# Changes to a minibinder against a Blastocatellia serine protease

The target was a serine protease from Blastocatellia, possibly a single domain of it.

Target sequence: MVAIATYDADGEALMTGSGFFVRQGQVVTNLHVIRGAQRCEIKTLDGKGKVFPVTGTIAVDEESDLALTRKRHL

Starting binder: SARIRRDFRLGRLGMKLDDLRRAGEAKGGRYDVPAEVKTVNQILPLITVTPDHLEPYKFLLFVMRAVNESYPNDKKVRGFIAEFEAKIAAIEAQ

Every structure and outcome here came from computer prediction, and real binding may differ.

## Serine in place of Asp7

In the predictions, serine in place of the binder's Asp7 appeared to compromise binding. It removed a negative charge from the first helix, but neither design docked convincingly, so no contact could explain the decline. The starting design remained the incumbent, our best so far.

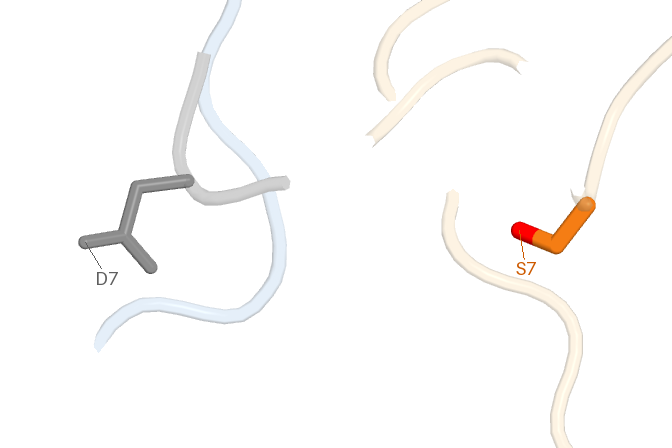
Serine (orange) replaces Asp7 (gray, overlaid on the new pose), with no target residue near enough to appear in blue. These views use one predicted model apiece and draw its polar contacts as dashes; the description keeps to bonds found in a majority of the models.

## Valine in place of Leu10

Our model estimated that valine in place of Leu10 diminished binding. Valine is shorter and less comfortable in a helix, which may have mattered, but the binder's placement remained uncertain.

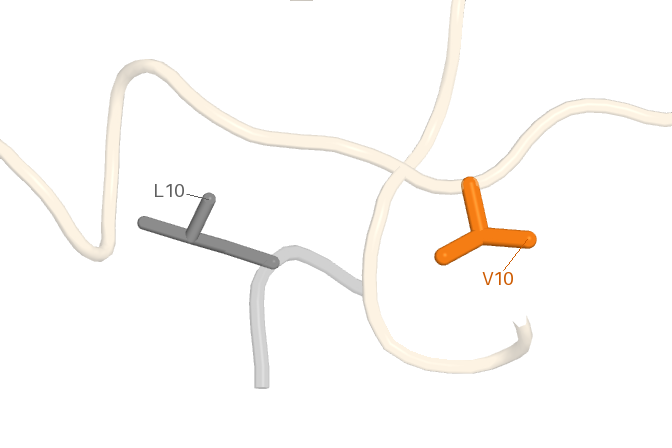
Valine replaces the overlaid Leu10, with no target residue nearby.

## Phenylalanine in place of Leu10

Phenylalanine in place of Leu10 was expected to lower affinity too. So neither a smaller nor a larger hydrophobic group helped, and there was still no reliable interface to inspect.

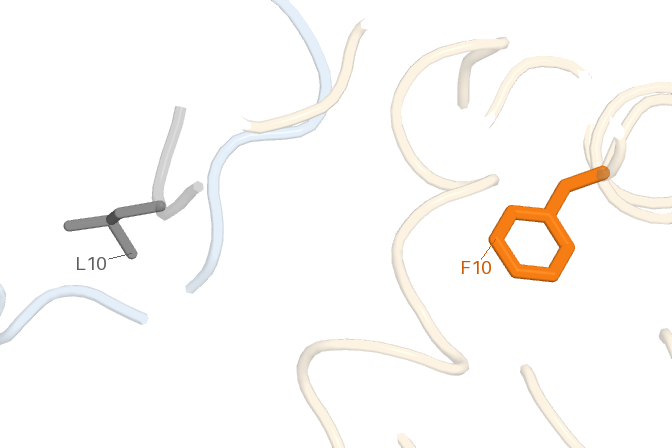
Phenylalanine replaces the overlaid Leu10, with no target residue in range.

## Glutamate in place of Gly11

Glutamate in place of Gly11 appeared to weaken predicted binding. Although glutamate generally suits a helix better than glycine does, the binder did not settle on the target.

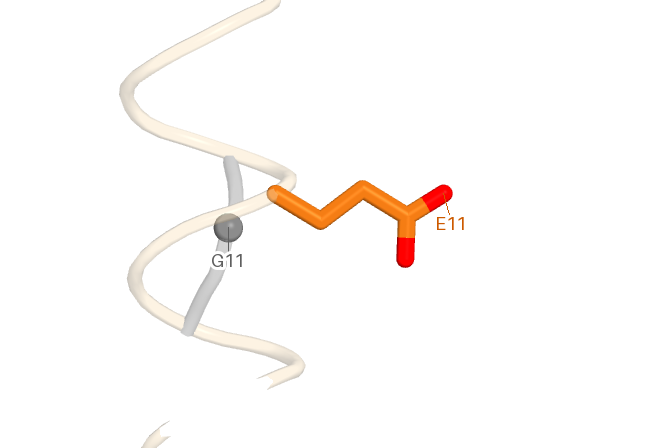
Glutamate replaces the overlaid Gly11, with no target residue close by.

## Asparagine in place of Gly11

The model estimated that asparagine in place of Gly11 also reduced binding. Perhaps this position had little tolerance for polar side chains, but without a trustworthy pose that was only a guess.

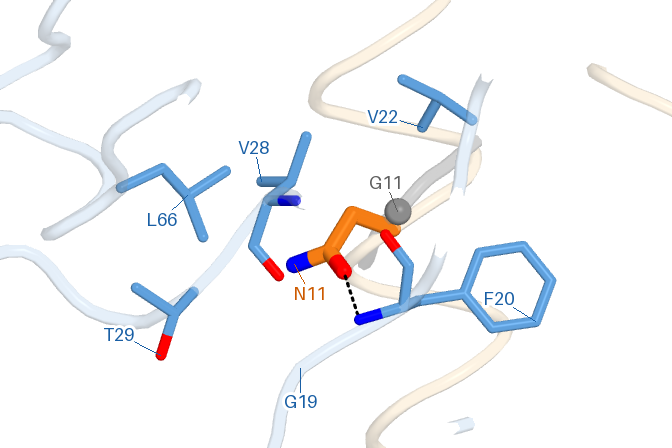
Asparagine replaces Gly11 near the target's Phe20, Val22, Val28 and Leu66.

## Glycine in place of Arg12

Glycine in place of Arg12 was expected to lower affinity. It removed a long, charged side chain and may have loosened the first helix. Docking stayed unresolved.

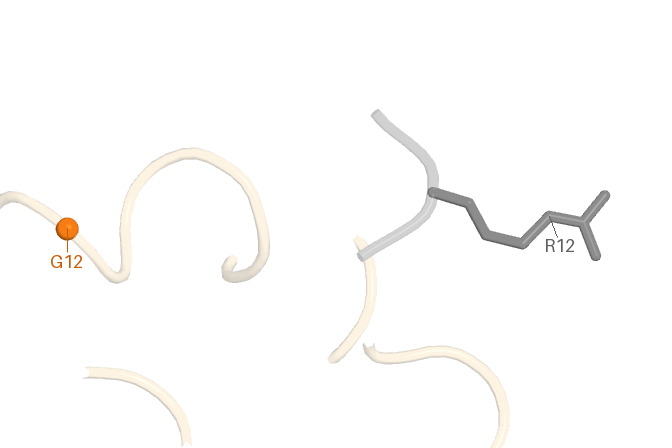
Glycine replaces the overlaid Arg12, with no target residue near enough to draw.

## Proline in place of Phe8

Proline in place of Phe8 appeared to compromise modelled binding. Proline cannot donate a backbone hydrogen bond, so it may have distorted the first helix, though this mutant offered no dependable complex either.

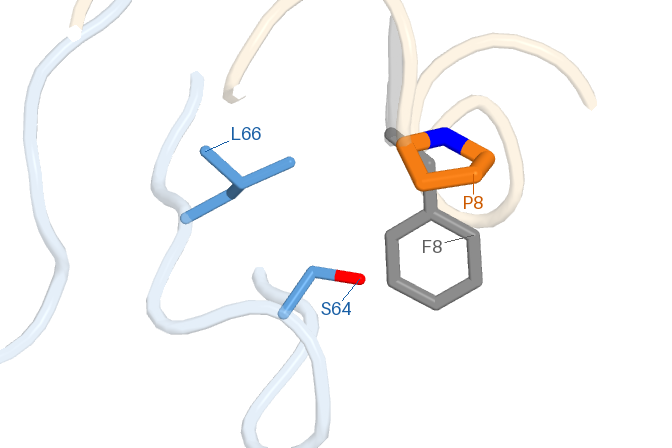
Proline replaces the overlaid Phe8 near the target's Ser64 and Leu66.

## Isoleucine in place of Phe8

Our model estimated that isoleucine in place of Phe8 greatly boosted binding. We now had a credible pose, with the binder's Ile8 resting against the target's Asp61 and Leu66. A compact hydrophobic side chain plausibly fitted this largely nonpolar patch better than a broad ring. This mutant became the incumbent.

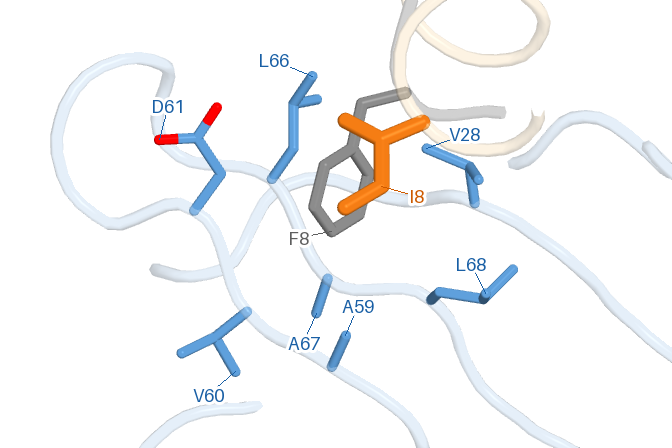
Isoleucine replaces Phe8 beside target residues including Val28, Asp61, Leu66 and Leu68.

## Asparagine in place of Asp18

Asparagine in place of Asp18 was expected to leave affinity about intact. Both similarly shaped side chains lay against the target's Met1, suggesting that the charge mattered little. The binder's Ile8 lost contact with the target's Leu66 without evident cost. We kept Asp18.

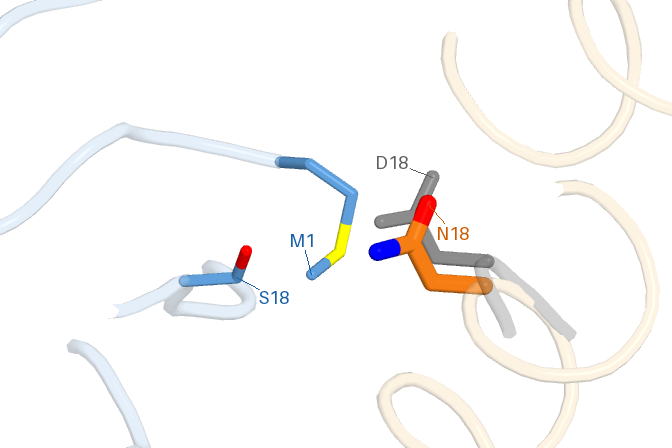
Asparagine replaces Asp18 next to the target's Met1 and Ser18.

## Lysine in place of Pro51

Lysine in place of Pro51 appeared to damage predicted binding severely. The backbone of this binder loop residue had formed a hydrogen bond with the target's Gln24, and with lysine the whole pose became uncertain. Proline's rigidity may have steadied the loop in this particular design, so it stayed.

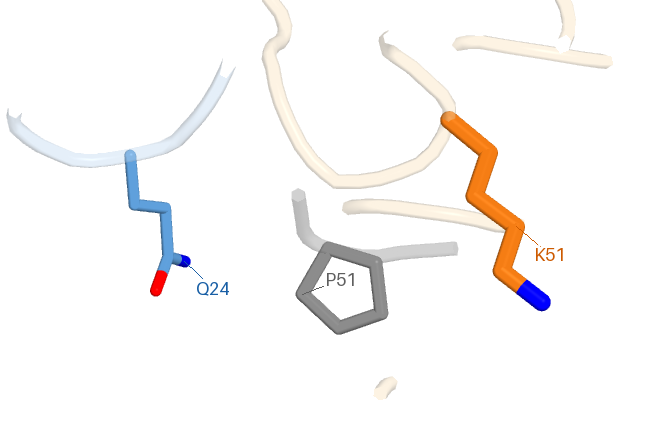
Lysine replaces Pro51 near the target's Gln24, with the mutant overlaid on the earlier pose.

## Tyrosine in place of Arg12

The model estimated that tyrosine in place of Arg12 sharply diminished binding. Like arginine, it leaned on the target's Leu66. Elsewhere, the binder's Pro56 and Leu60 gained contacts with the target's Val22 and Phe20, respectively, while its Ile8 left the target's Asp61 and its Glu55 left the target's Phe21. The ring may have shifted the binder unfavorably. Since glycine had also fared worse, arginine's flexible reach or charge seemed useful.

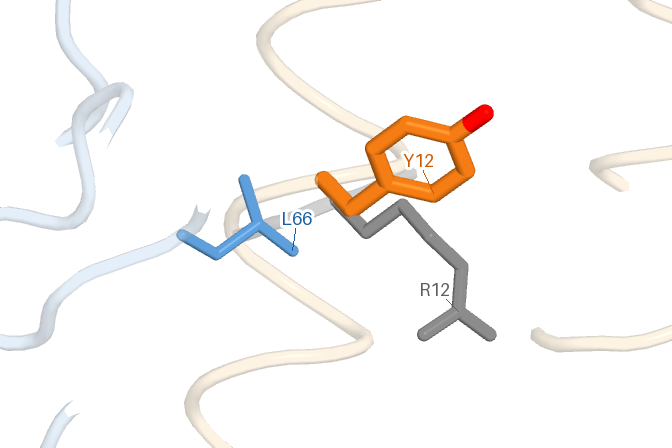
Tyrosine replaces Arg12 beside the target's Leu66.

## Histidine in place of Ile8

Histidine in place of Ile8 was expected to lower affinity greatly. Isoleucine had touched the target's Asp61 and Leu66, whereas the mutant could no longer be placed reliably. A polar ring was probably a poor substitute for a compact hydrocarbon.

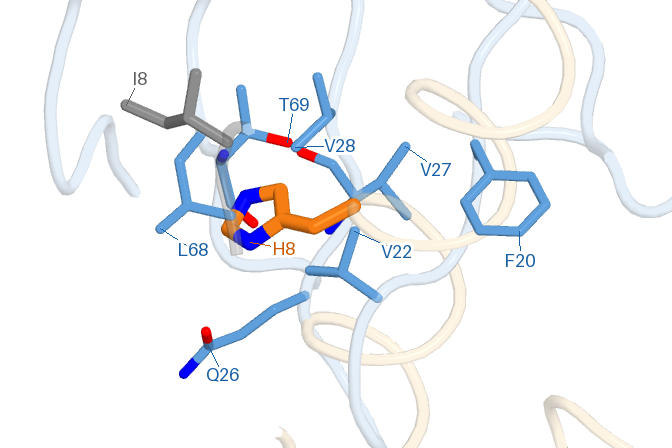
Histidine replaces Ile8 near the target's Phe20, Val22, Val28 and Leu68, with the mutant overlaid on the earlier pose.

## Glutamine in place of Gly14

Glutamine in place of Gly14 appeared to boost predicted binding. In the first helix, glycine had only grazed the target's Met1 and Phe20. Glutamine lay against Phe20 and hydrogen-bonded to the backbone of the target's Phe21, probably supplying an anchor that glycine could not.

The surroundings rearranged as well. The binder's Met15 traded the target's Val28 for Phe20, Asn30 and Leu66, while the binder's Leu10 and Pro56 withdrew from Phe20. This mutant became the incumbent, carrying both Ile8 and Gln14.

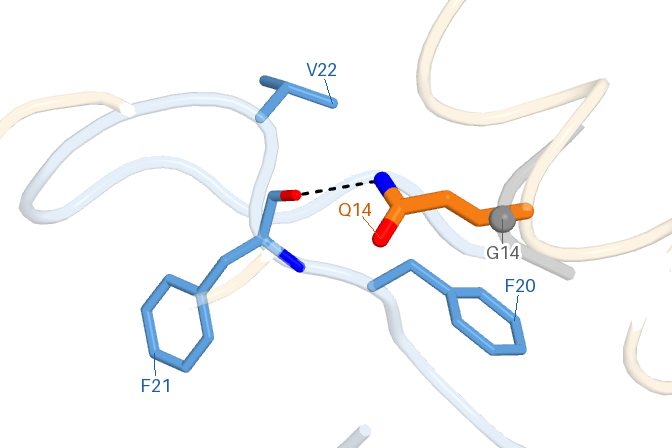
Glutamine replaces Gly14 beside the target's Phe20, Phe21 and Val22.

## Lysine in place of Pro51, alongside Gln14

Our model estimated that lysine in place of Pro51 now made little difference to binding. Proline only brushed the target's Gln24 in this incumbent, and lysine did the same. Perhaps Gln14 had made the pose less dependent on this loop position, which would explain why one change gave such different outcomes. We retained proline.

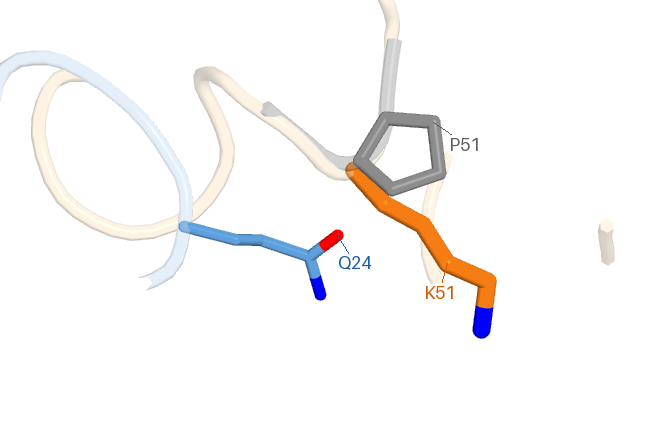
Lysine replaces Pro51 near the target's Gln24.

## Tyrosine in place of Ile8

Tyrosine in place of Ile8 was expected to lower affinity. In the incumbent, isoleucine lightly touched the target's Val28, Ala59, Asp61, Leu66 and Leu68. Tyrosine pressed against all but Val28 and hydrogen-bonded to the backbone of the target's Ala59 and Val60.

Elsewhere, the binder's Met15 swapped the target's Asn30 for Val28, and its Arg12 lost the target's Leu66. Its Asp52 gained a backbone-to-backbone hydrogen bond with the target's Gln24, and its Pro56 met the target's Phe21. The contacts alone did not explain the decline, though the bulky ring may have nudged the helix out of position.

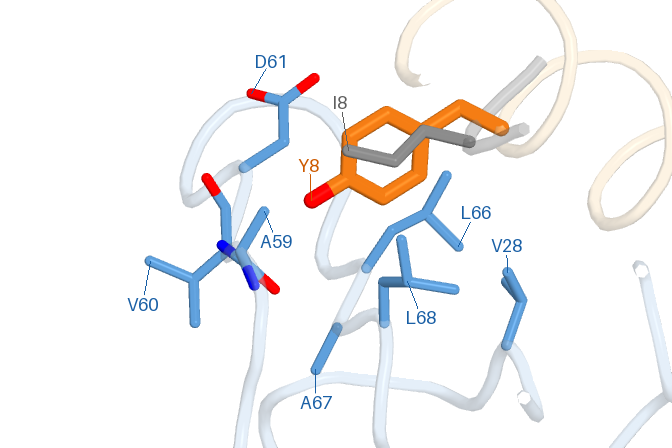
Tyrosine replaces Ile8 among target residues including Ala59, Val60, Asp61, Leu66 and Leu68.

## Valine in place of Ile8

Valine in place of Ile8 appeared to compromise predicted binding. One carbon shorter, it still skimmed the target's Val28, Leu66 and Leu68 but no longer reached Ala59 or Asp61. The site seemed selective about size, with rings too bulky and valine too small.

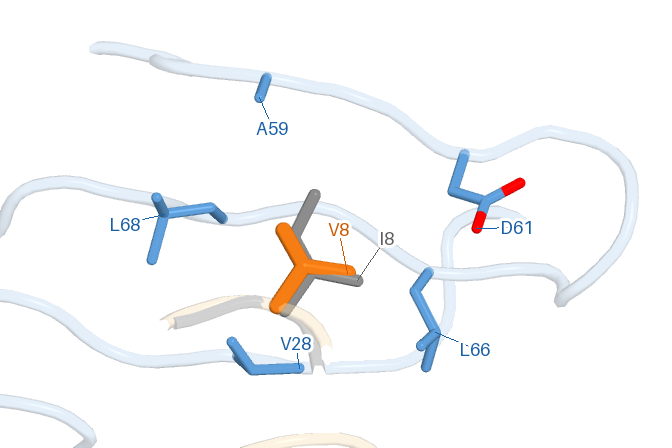
Valine replaces Ile8 near the target's Val28, Ala59, Asp61, Leu66 and Leu68.

## Valine in place of Gln14

The model estimated that valine in place of Gln14 greatly diminished binding. Valine still met the target's Phe20 but could not hydrogen-bond to the Phe21 backbone. The binder's Met15 lost the target's Phe20 and Asn30, and its Asp18 also left Phe20. New contacts from the binder's Asp7 to the target's Leu68, and from its Pro56 to Phe20, did not compensate. Glutamine's length and polar tip therefore seemed to matter.

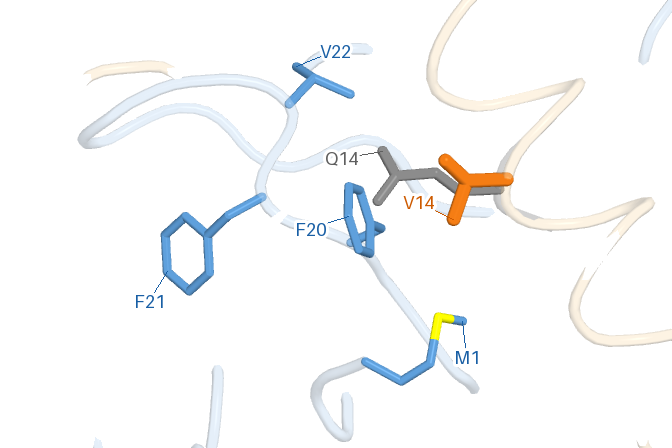
Valine replaces Gln14 near the target's Met1, Phe20, Phe21 and Val22.

## The resulting design

The best design carried isoleucine in place of Phe8 and glutamine in place of Gly14. Its interface was predicted with confidence, and its computed binding far exceeded that of the start.

Final binder: SARIRRDIRLGRLQMKLDDLRRAGEAKGGRYDVPAEVKTVNQILPLITVTPDHLEPYKFLLFVMRAVNESYPNDKKVRGFIAEFEAKIAAIEAQ

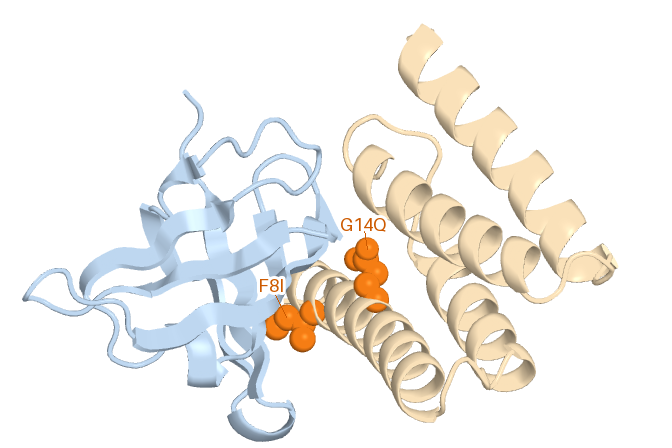
The complex shows the target in pale blue and the binder in pale orange, with the changed side chains as orange spheres.

## What the target wanted from a binder

The predictions favored a helix laid across the target's largely hydrophobic strands. At binder position 8, they preferred isoleucine, a medium-sized nonpolar side chain near the target's Leu66. At position 14, they preferred glutamine, long enough to lie against the target's Phe20 and hydrogen-bond to the Phe21 backbone. The binder's Arg12 and Met15 also covered Leu66, while its Met15, Asp18 and Phe59 gathered around Phe20, and its Leu10 met the target's Val22.

Polar contacts completed the modelled interface. The binder's Asp7 and Asp52 formed salt bridges with the target's Arg23, and its Arg22 hydrogen-bonded to the target's Ser18. The binder's Arg3 sat near the like charge of Arg23, a possible liability that went untested.

The predictions disfavored aromatic rings, proline or valine at binder position 8, glycine or tyrosine at 12, and glycine or valine at 14. They tolerated asparagine at 18, but accepted lysine at 51 only with Gln14 present. Above all, they favored a good fit at positions 8 and 14 over simply adding contacts.